Client: The target is a Surfeit locus protein from Actinidia, possibly just one domain of it, and the binder is a nanobody.

Target sequence: MGKKGVKGGGATNDKEGKNLLGQPSFKELENGRFKCVEMGHEVPYHAKDLYANPKHCRLGLIDAAVARNQPPLNMFLPNPLSSSKLICKLTGDTVNKSEEHIWKHINGKTFLQYVREKGS

Starting nanobody: EVQLVESGGGLVQAGGSLGLSCSASGLTSDAAIMGWYRQAPGKQREFVARILSNGSAKYADTVKGRFTISRDNAKNTVYLQMNSLKPEDTAVYYCSSIYLTPEVYWGQGTLVTVSS

Where is the site?

Consultant: It spans the target's strand residues Leu77, Pro78 and Ile87, loop residues Pro80 and Leu81, and the stretch from Lys89 to Thr94. Numbering runs sequentially along each chain, not by an antibody scheme. All structures and effects here come from prediction, and real binding may differ.

Client: The first step is Lys58Tyr, in the binder's CDR2. The lysine lies against target Gly92 and forms a salt bridge with Asp93. Is this an improvement or a regression over the starting design, our incumbent?

Consultant: A predicted regression, with no reliable placement on the target. Tyrosine has no positive charge to offer Asp93, which may be why.

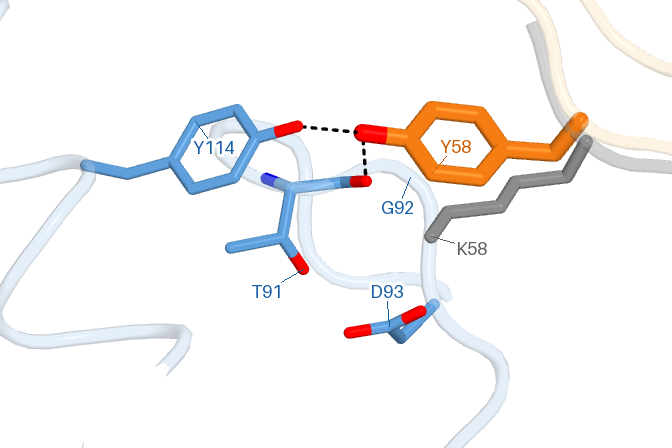
Lys58Tyr near target Gly92 and Asp93, with the old side chain gray, the new one orange and target residues blue, as in all close-ups. Only one of the repeated predictions is pictured each time, with dashes for its possible hydrogen bonds; the text follows the consensus of the predictions, so the two can differ.

Client: In CDR3, Leu100 touches target Leu77 and Lys89, and Val104 touches Pro80. How does Leu100Met+Val104Arg stack up against the incumbent?

Consultant: Far behind in predicted binding, and its position is uncertain. A flexible methionine or a charged arginine might disturb these nonpolar contacts, but their effects cannot be separated.

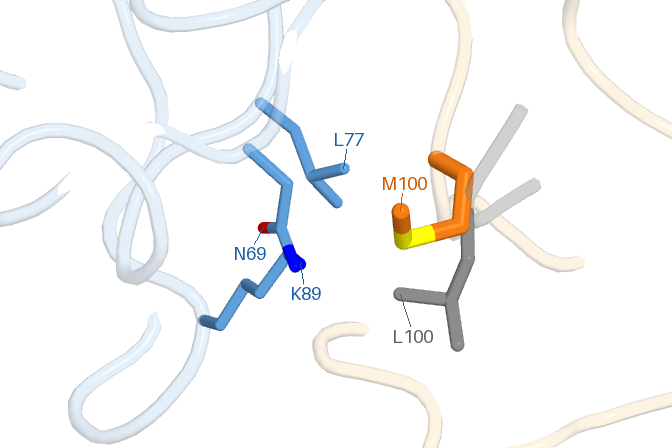
Leu100Met near target Leu77 and Lys89.

Client: Asn54 in CDR2 has no lasting contact with the target. How do you evaluate Asn54Gly?

Consultant: It probably outperforms the incumbent, and takes its place. Glycine makes no steady contact either, so the interface does not explain the gain. Its backbone freedom may suit the loop's turn.

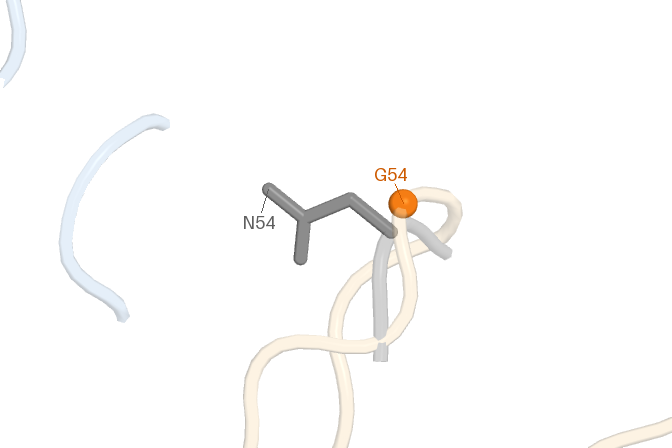
Asn54Gly, with no target residue close enough to draw.

Client: Arg50 in CDR2 rests on target Ile87 and hydrogen-bonds to Thr94 and the Gly92 backbone, while Lys58 pairs with Asp93. What is the expected outcome of Arg50Ala+Lys58Arg?

Consultant: Probably greatly diminished binding, with no dependable pose. Arginine preserves the charge at 58, whereas alanine gives up reach and side-chain hydrogen bonding at 50. That makes alanine the likelier culprit, though neither replacement is isolated.

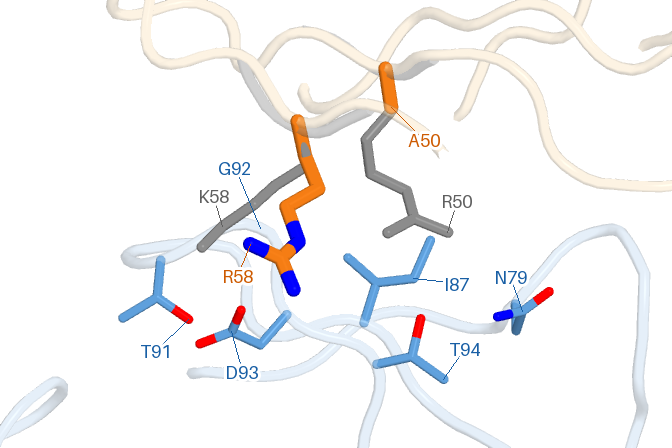
Arg50Ala+Lys58Arg laid onto the earlier design's pose, near target Ile87, Gly92, Asp93 and Thr94.

Client: Leu52 in CDR2 sits against target Leu90 and Gly92. Does Leu52Val make a stronger binder or a weaker one?

Consultant: A stronger one, by prediction, so it becomes the incumbent. Valine touches target Lys89 instead, and binder Ser56 now meets Thr91 and hydrogen-bonds to its backbone. The shorter side chain may let CDR2 settle closer to this target loop.

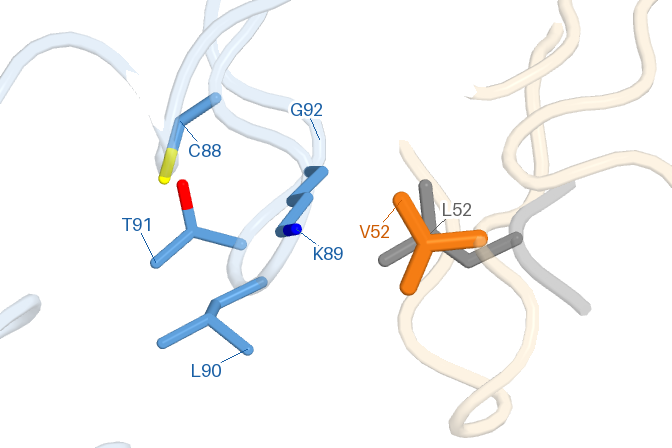
Leu52Val beside target Lys89, Leu90, Thr91 and Gly92.

Client: Besides that backbone bond, Ser56 touches target Thr91 and Tyr114 and hydrogen-bonds to the tyrosine. Would you classify Ser56Thr as affinity-enhancing, affinity-reducing or neutral?

Consultant: Neutral in the prediction, so serine stays. Threonine retains the Tyr114 interactions but loses those with Thr91. The shared hydroxyl may be enough, and the Thr91 bond looks dispensable in this variant.

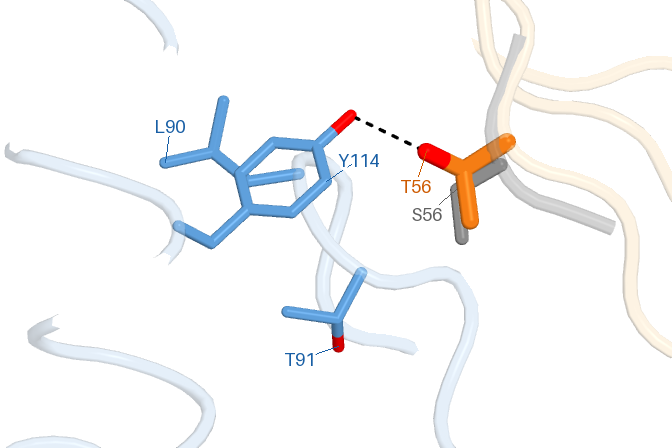
Ser56Thr near target Thr91 and Tyr114.

Client: Val104 in CDR3 leans on target Pro80. Is Val104Ile an improvement or a regression?

Consultant: Neither; it is predicted to perform on par, and valine remains. Isoleucine meets the same proline, so either branched nonpolar side chain seems adequate to cover the ring.

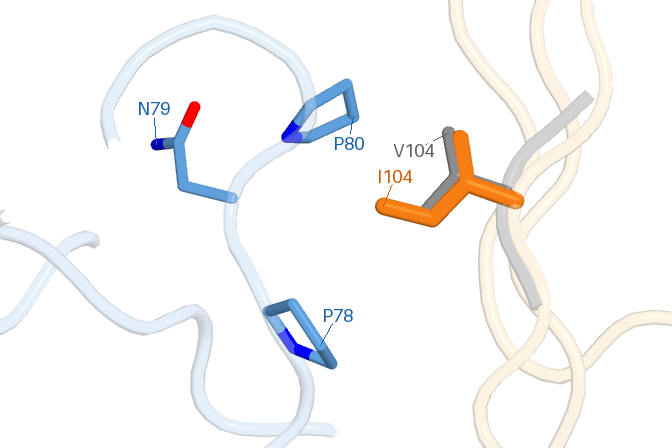
Val104Ile beside target Pro80.

Client: Lys58 still contacts target Gly92 and pairs with Asp93. How does Lys58Ile stack up?

Consultant: Behind the incumbent in modelled binding. Isoleucine still touches Gly92, but the salt bridge disappears, and binder Ser56 loses its hold on target Thr91. Along with the tyrosine result, this suggests that nonpolar bulk cannot substitute for the charge.

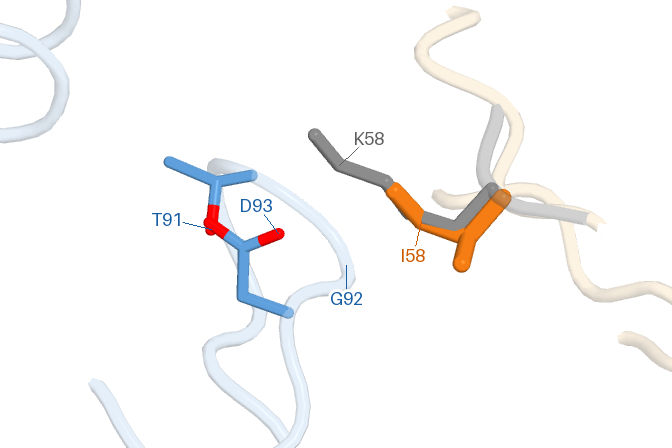
Lys58Ile near target Thr91, Gly92 and Asp93.

Client: Ile33 in CDR1 nestles against target Leu77 and Ile87, and Lys58 has its Gly92 and Asp93 contacts. What is your evaluation of Ile33Val+Lys58Gly?

Consultant: It probably underperforms the incumbent by a wide margin, and no convincing complex emerges. Glycine removes the salt bridge while valine shortens a hydrophobic contact, and both could contribute.

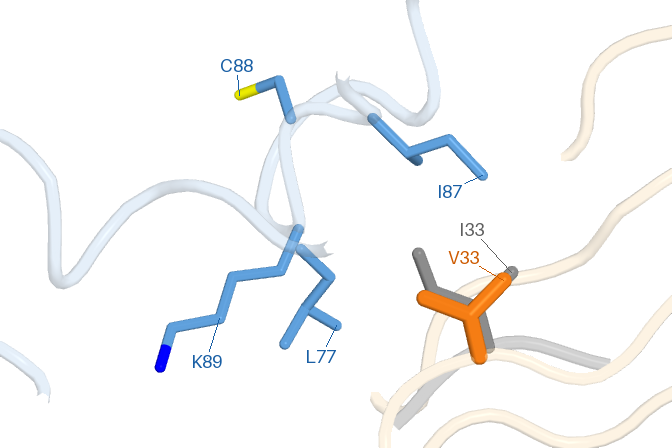
Ile33Val near target Leu77 and Ile87.

Client: In CDR3, Ser96 only grazes target Pro80, while Ile98 lies against Leu77 and Pro80. What should I expect from Ser96Gly+Ile98Leu?

Consultant: Probably diminished binding. Gly96 has no stable contact, and Leu98 keeps only Leu77. Binder Ser56, Leu100 and Trp106 also lose packing against target Thr91, Leu77 and Leu81, respectively. The interface appears to loosen broadly, though this pair alone cannot show which replacement is responsible.

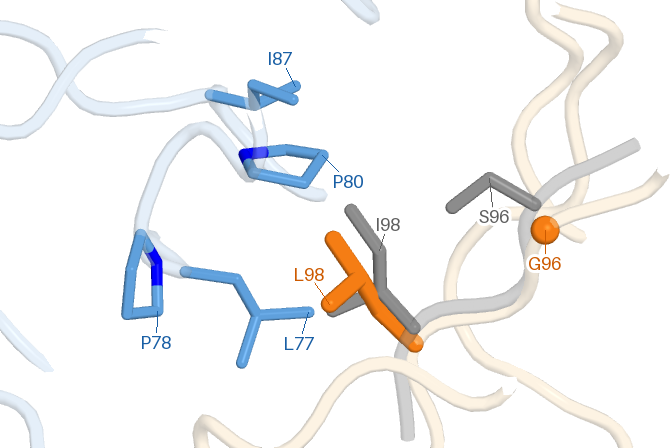
Ser96Gly+Ile98Leu near target Leu77 and Pro80.

Client: Arg50 engages target Ile87, Gly92 and Thr94, and Tyr99 in CDR3 just brushes Leu77. Is Arg50Tyr+Tyr99Phe stronger or weaker?

Consultant: Much weaker, as predicted, with no trustworthy pose. A large, rigid ring may fit poorly where arginine reaches the target backbone, but the hydroxyl lost at 99 could matter too.

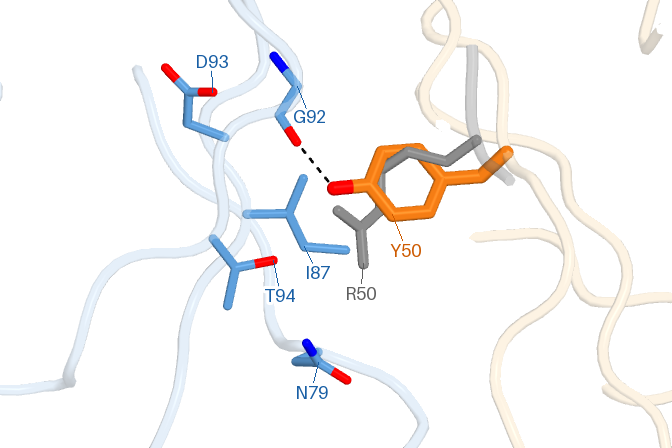
Arg50Tyr near target Ile87, Gly92 and Thr94.

Client: Ile33 touches target Leu77 and Ile87, and Leu100 touches Leu77 and Lys89. How would you classify Ile33Pro+Leu100Phe?

Consultant: Strongly affinity-reducing in the prediction, which finds no clear placement. Proline restricts the backbone and removes its amide hydrogen, while phenylalanine adds bulk. Either might spoil the fit around target Leu77.

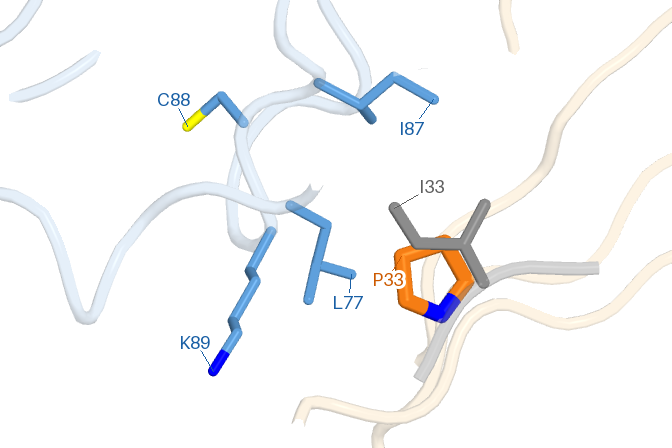
Ile33Pro near target Leu77 and Ile87.

Client: Now take Ser96Gly alone, where serine makes that glancing contact with target Pro80. Improvement or regression?

Consultant: A computed regression. The contact fades, and binder Leu100 again leaves target Leu77. Serine may help hold the base of CDR3 in shape, with glycine allowing too much movement. This replacement could also account for the earlier loss with Ile98Leu.

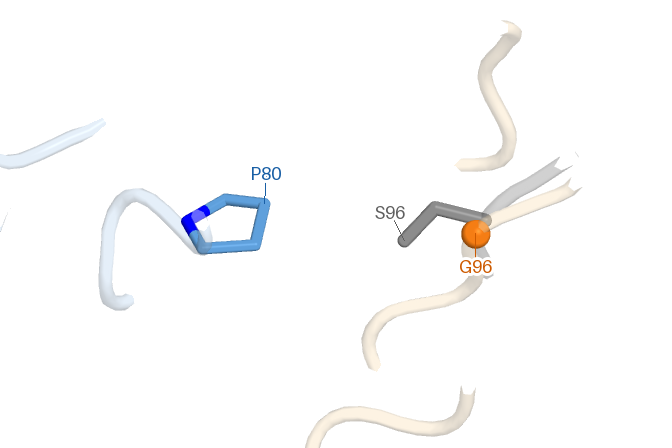
Ser96Gly near target Pro80.

Client: Ile33 and Ile98 share target Leu77, and also touch Ile87 and Pro80, respectively. Where does Ile33Asp+Ile98Phe stand against the incumbent?

Consultant: Far behind in expected binding, without a credible pose. Burying a carboxylate against hydrophobic side chains is usually costly, and phenylalanine may crowd the same patch. The blame cannot be divided.

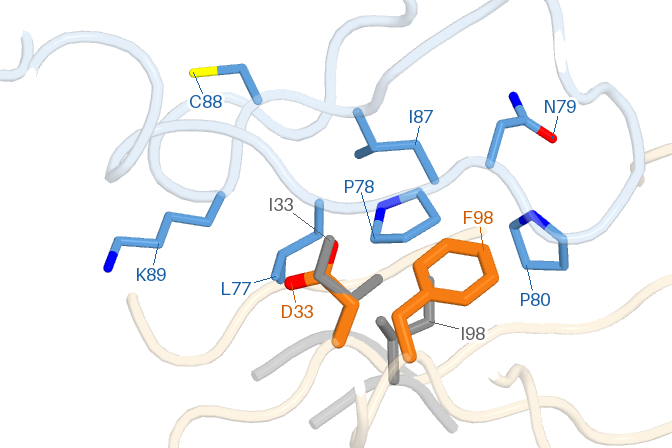
Ile33Asp+Ile98Phe laid onto the earlier design's pose, near target Leu77, Pro80 and Ile87.

Client: Ile33 and Arg50 both meet target Ile87; the isoleucine also touches Leu77, and the arginine bonds to Gly92 and Thr94. How do you evaluate Ile33Leu+Arg50His?

Consultant: It probably outperforms the incumbent, and is carried forward. Leu33 touches target Pro80 and Ile87. His50 keeps Ile87 and the Gly92 backbone bond, but not the Thr94 bond.

Elsewhere, binder Ala32 picks up target Leu77, Ile98 trades Pro80 for Pro78, and Thr101 hydrogen-bonds to the Val66 backbone. Binder Leu100 and Pro102 leave target Leu77 and Pro78. The pair seems to reseat the nanobody, bringing CDR3 against a target helix, though neither replacement can be credited alone.

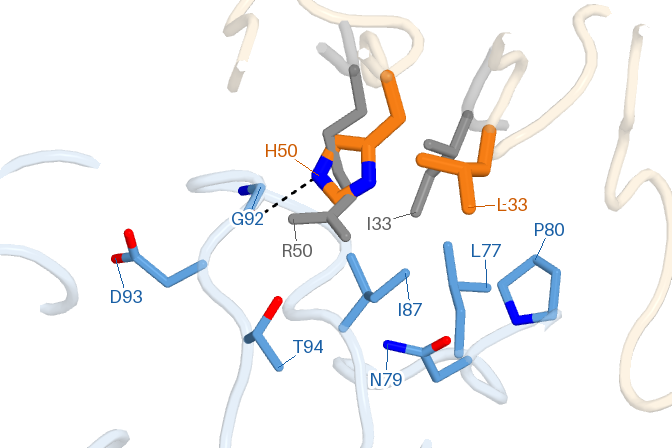
Ile33Leu+Arg50His near target Leu77, Pro80, Ile87, Gly92 and Thr94.

Client: Pro102 in CDR3 now rests on Ala67 in that helix. What is the expected outcome of Pro102Ala?

Consultant: Probably diminished binding. Alanine touches target Pro78 instead, and binder Ile98 returns to Pro80. Binder Leu33 loses that proline, and Thr101 loses its bond to target Val66. This partly restores the earlier arrangement, suggesting that proline's rigidity holds CDR3 toward the helix.

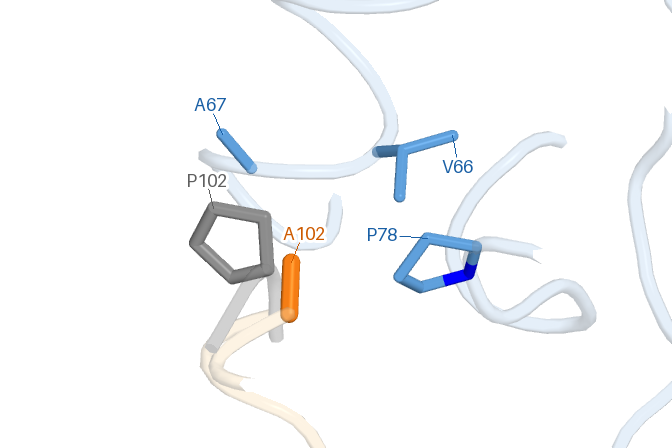
Pro102Ala near target Val66, Ala67 and Pro78.

Client: Ser29 in CDR1 makes no sustained target contact. Is Ser29Asp a stronger binder or a weaker one?

Consultant: Neither; it is predicted to bind about equally, so the incumbent stays. Aspartate also finds no partner on the target, and its charge presumably faces solvent.

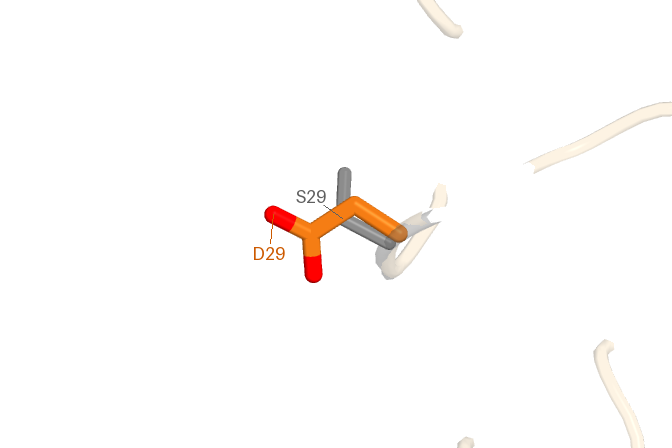
Ser29Asp, with no target residue near enough to show.

Client: Which design is best overall?

Consultant: The one carrying Ile33Leu+Arg50His+Leu52Val+Asn54Gly. Its predicted binding is far better than the starting design's, although the modelled interface is only moderately confident.

Final nanobody: EVQLVESGGGLVQAGGSLGLSCSASGLTSDAALMGWYRQAPGKQREFVAHIVSGGSAKYADTVKGRFTISRDNAKNTVYLQMNSLKPEDTAVYYCSSIYLTPEVYWGQGTLVTVSS

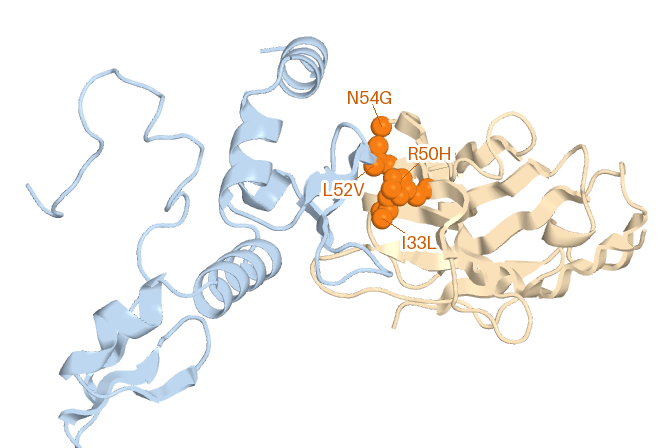
The whole final complex, with the target pale blue, the binder pale orange and side chains that differ from the start as orange spheres.

Client: What does this target want from a binder?

Consultant: The predictions favor nonpolar cover over target Leu77, Pro78, Pro80 and Ile87, supplied by binder Ala32, Leu33, Ile98 and valine or isoleucine at 104. Framework Tyr37, Arg45 and Trp106 extend that cover to target Leu81, though none is varied here.

In CDR2, they favor lysine at 58 opposite target Asp93, and a hydrogen-bond donor at 50 that fits against Ile87 and the Gly92 backbone, as histidine does alongside Leu33. Compact valine suits 52, glycine suits 54, and either serine or threonine serves at 56. In CDR3, they favor keeping Ser96, and Pro102 to present Thr101 to the target's Val66 backbone.

They argue against uncharged replacements at 58, glycine at 96 and alanine at 102. Aspartate or proline at 33, alanine or tyrosine at 50, phenylalanine at 98 or 100, and arginine at 104 also look unfavorable, but that evidence comes only from paired replacements.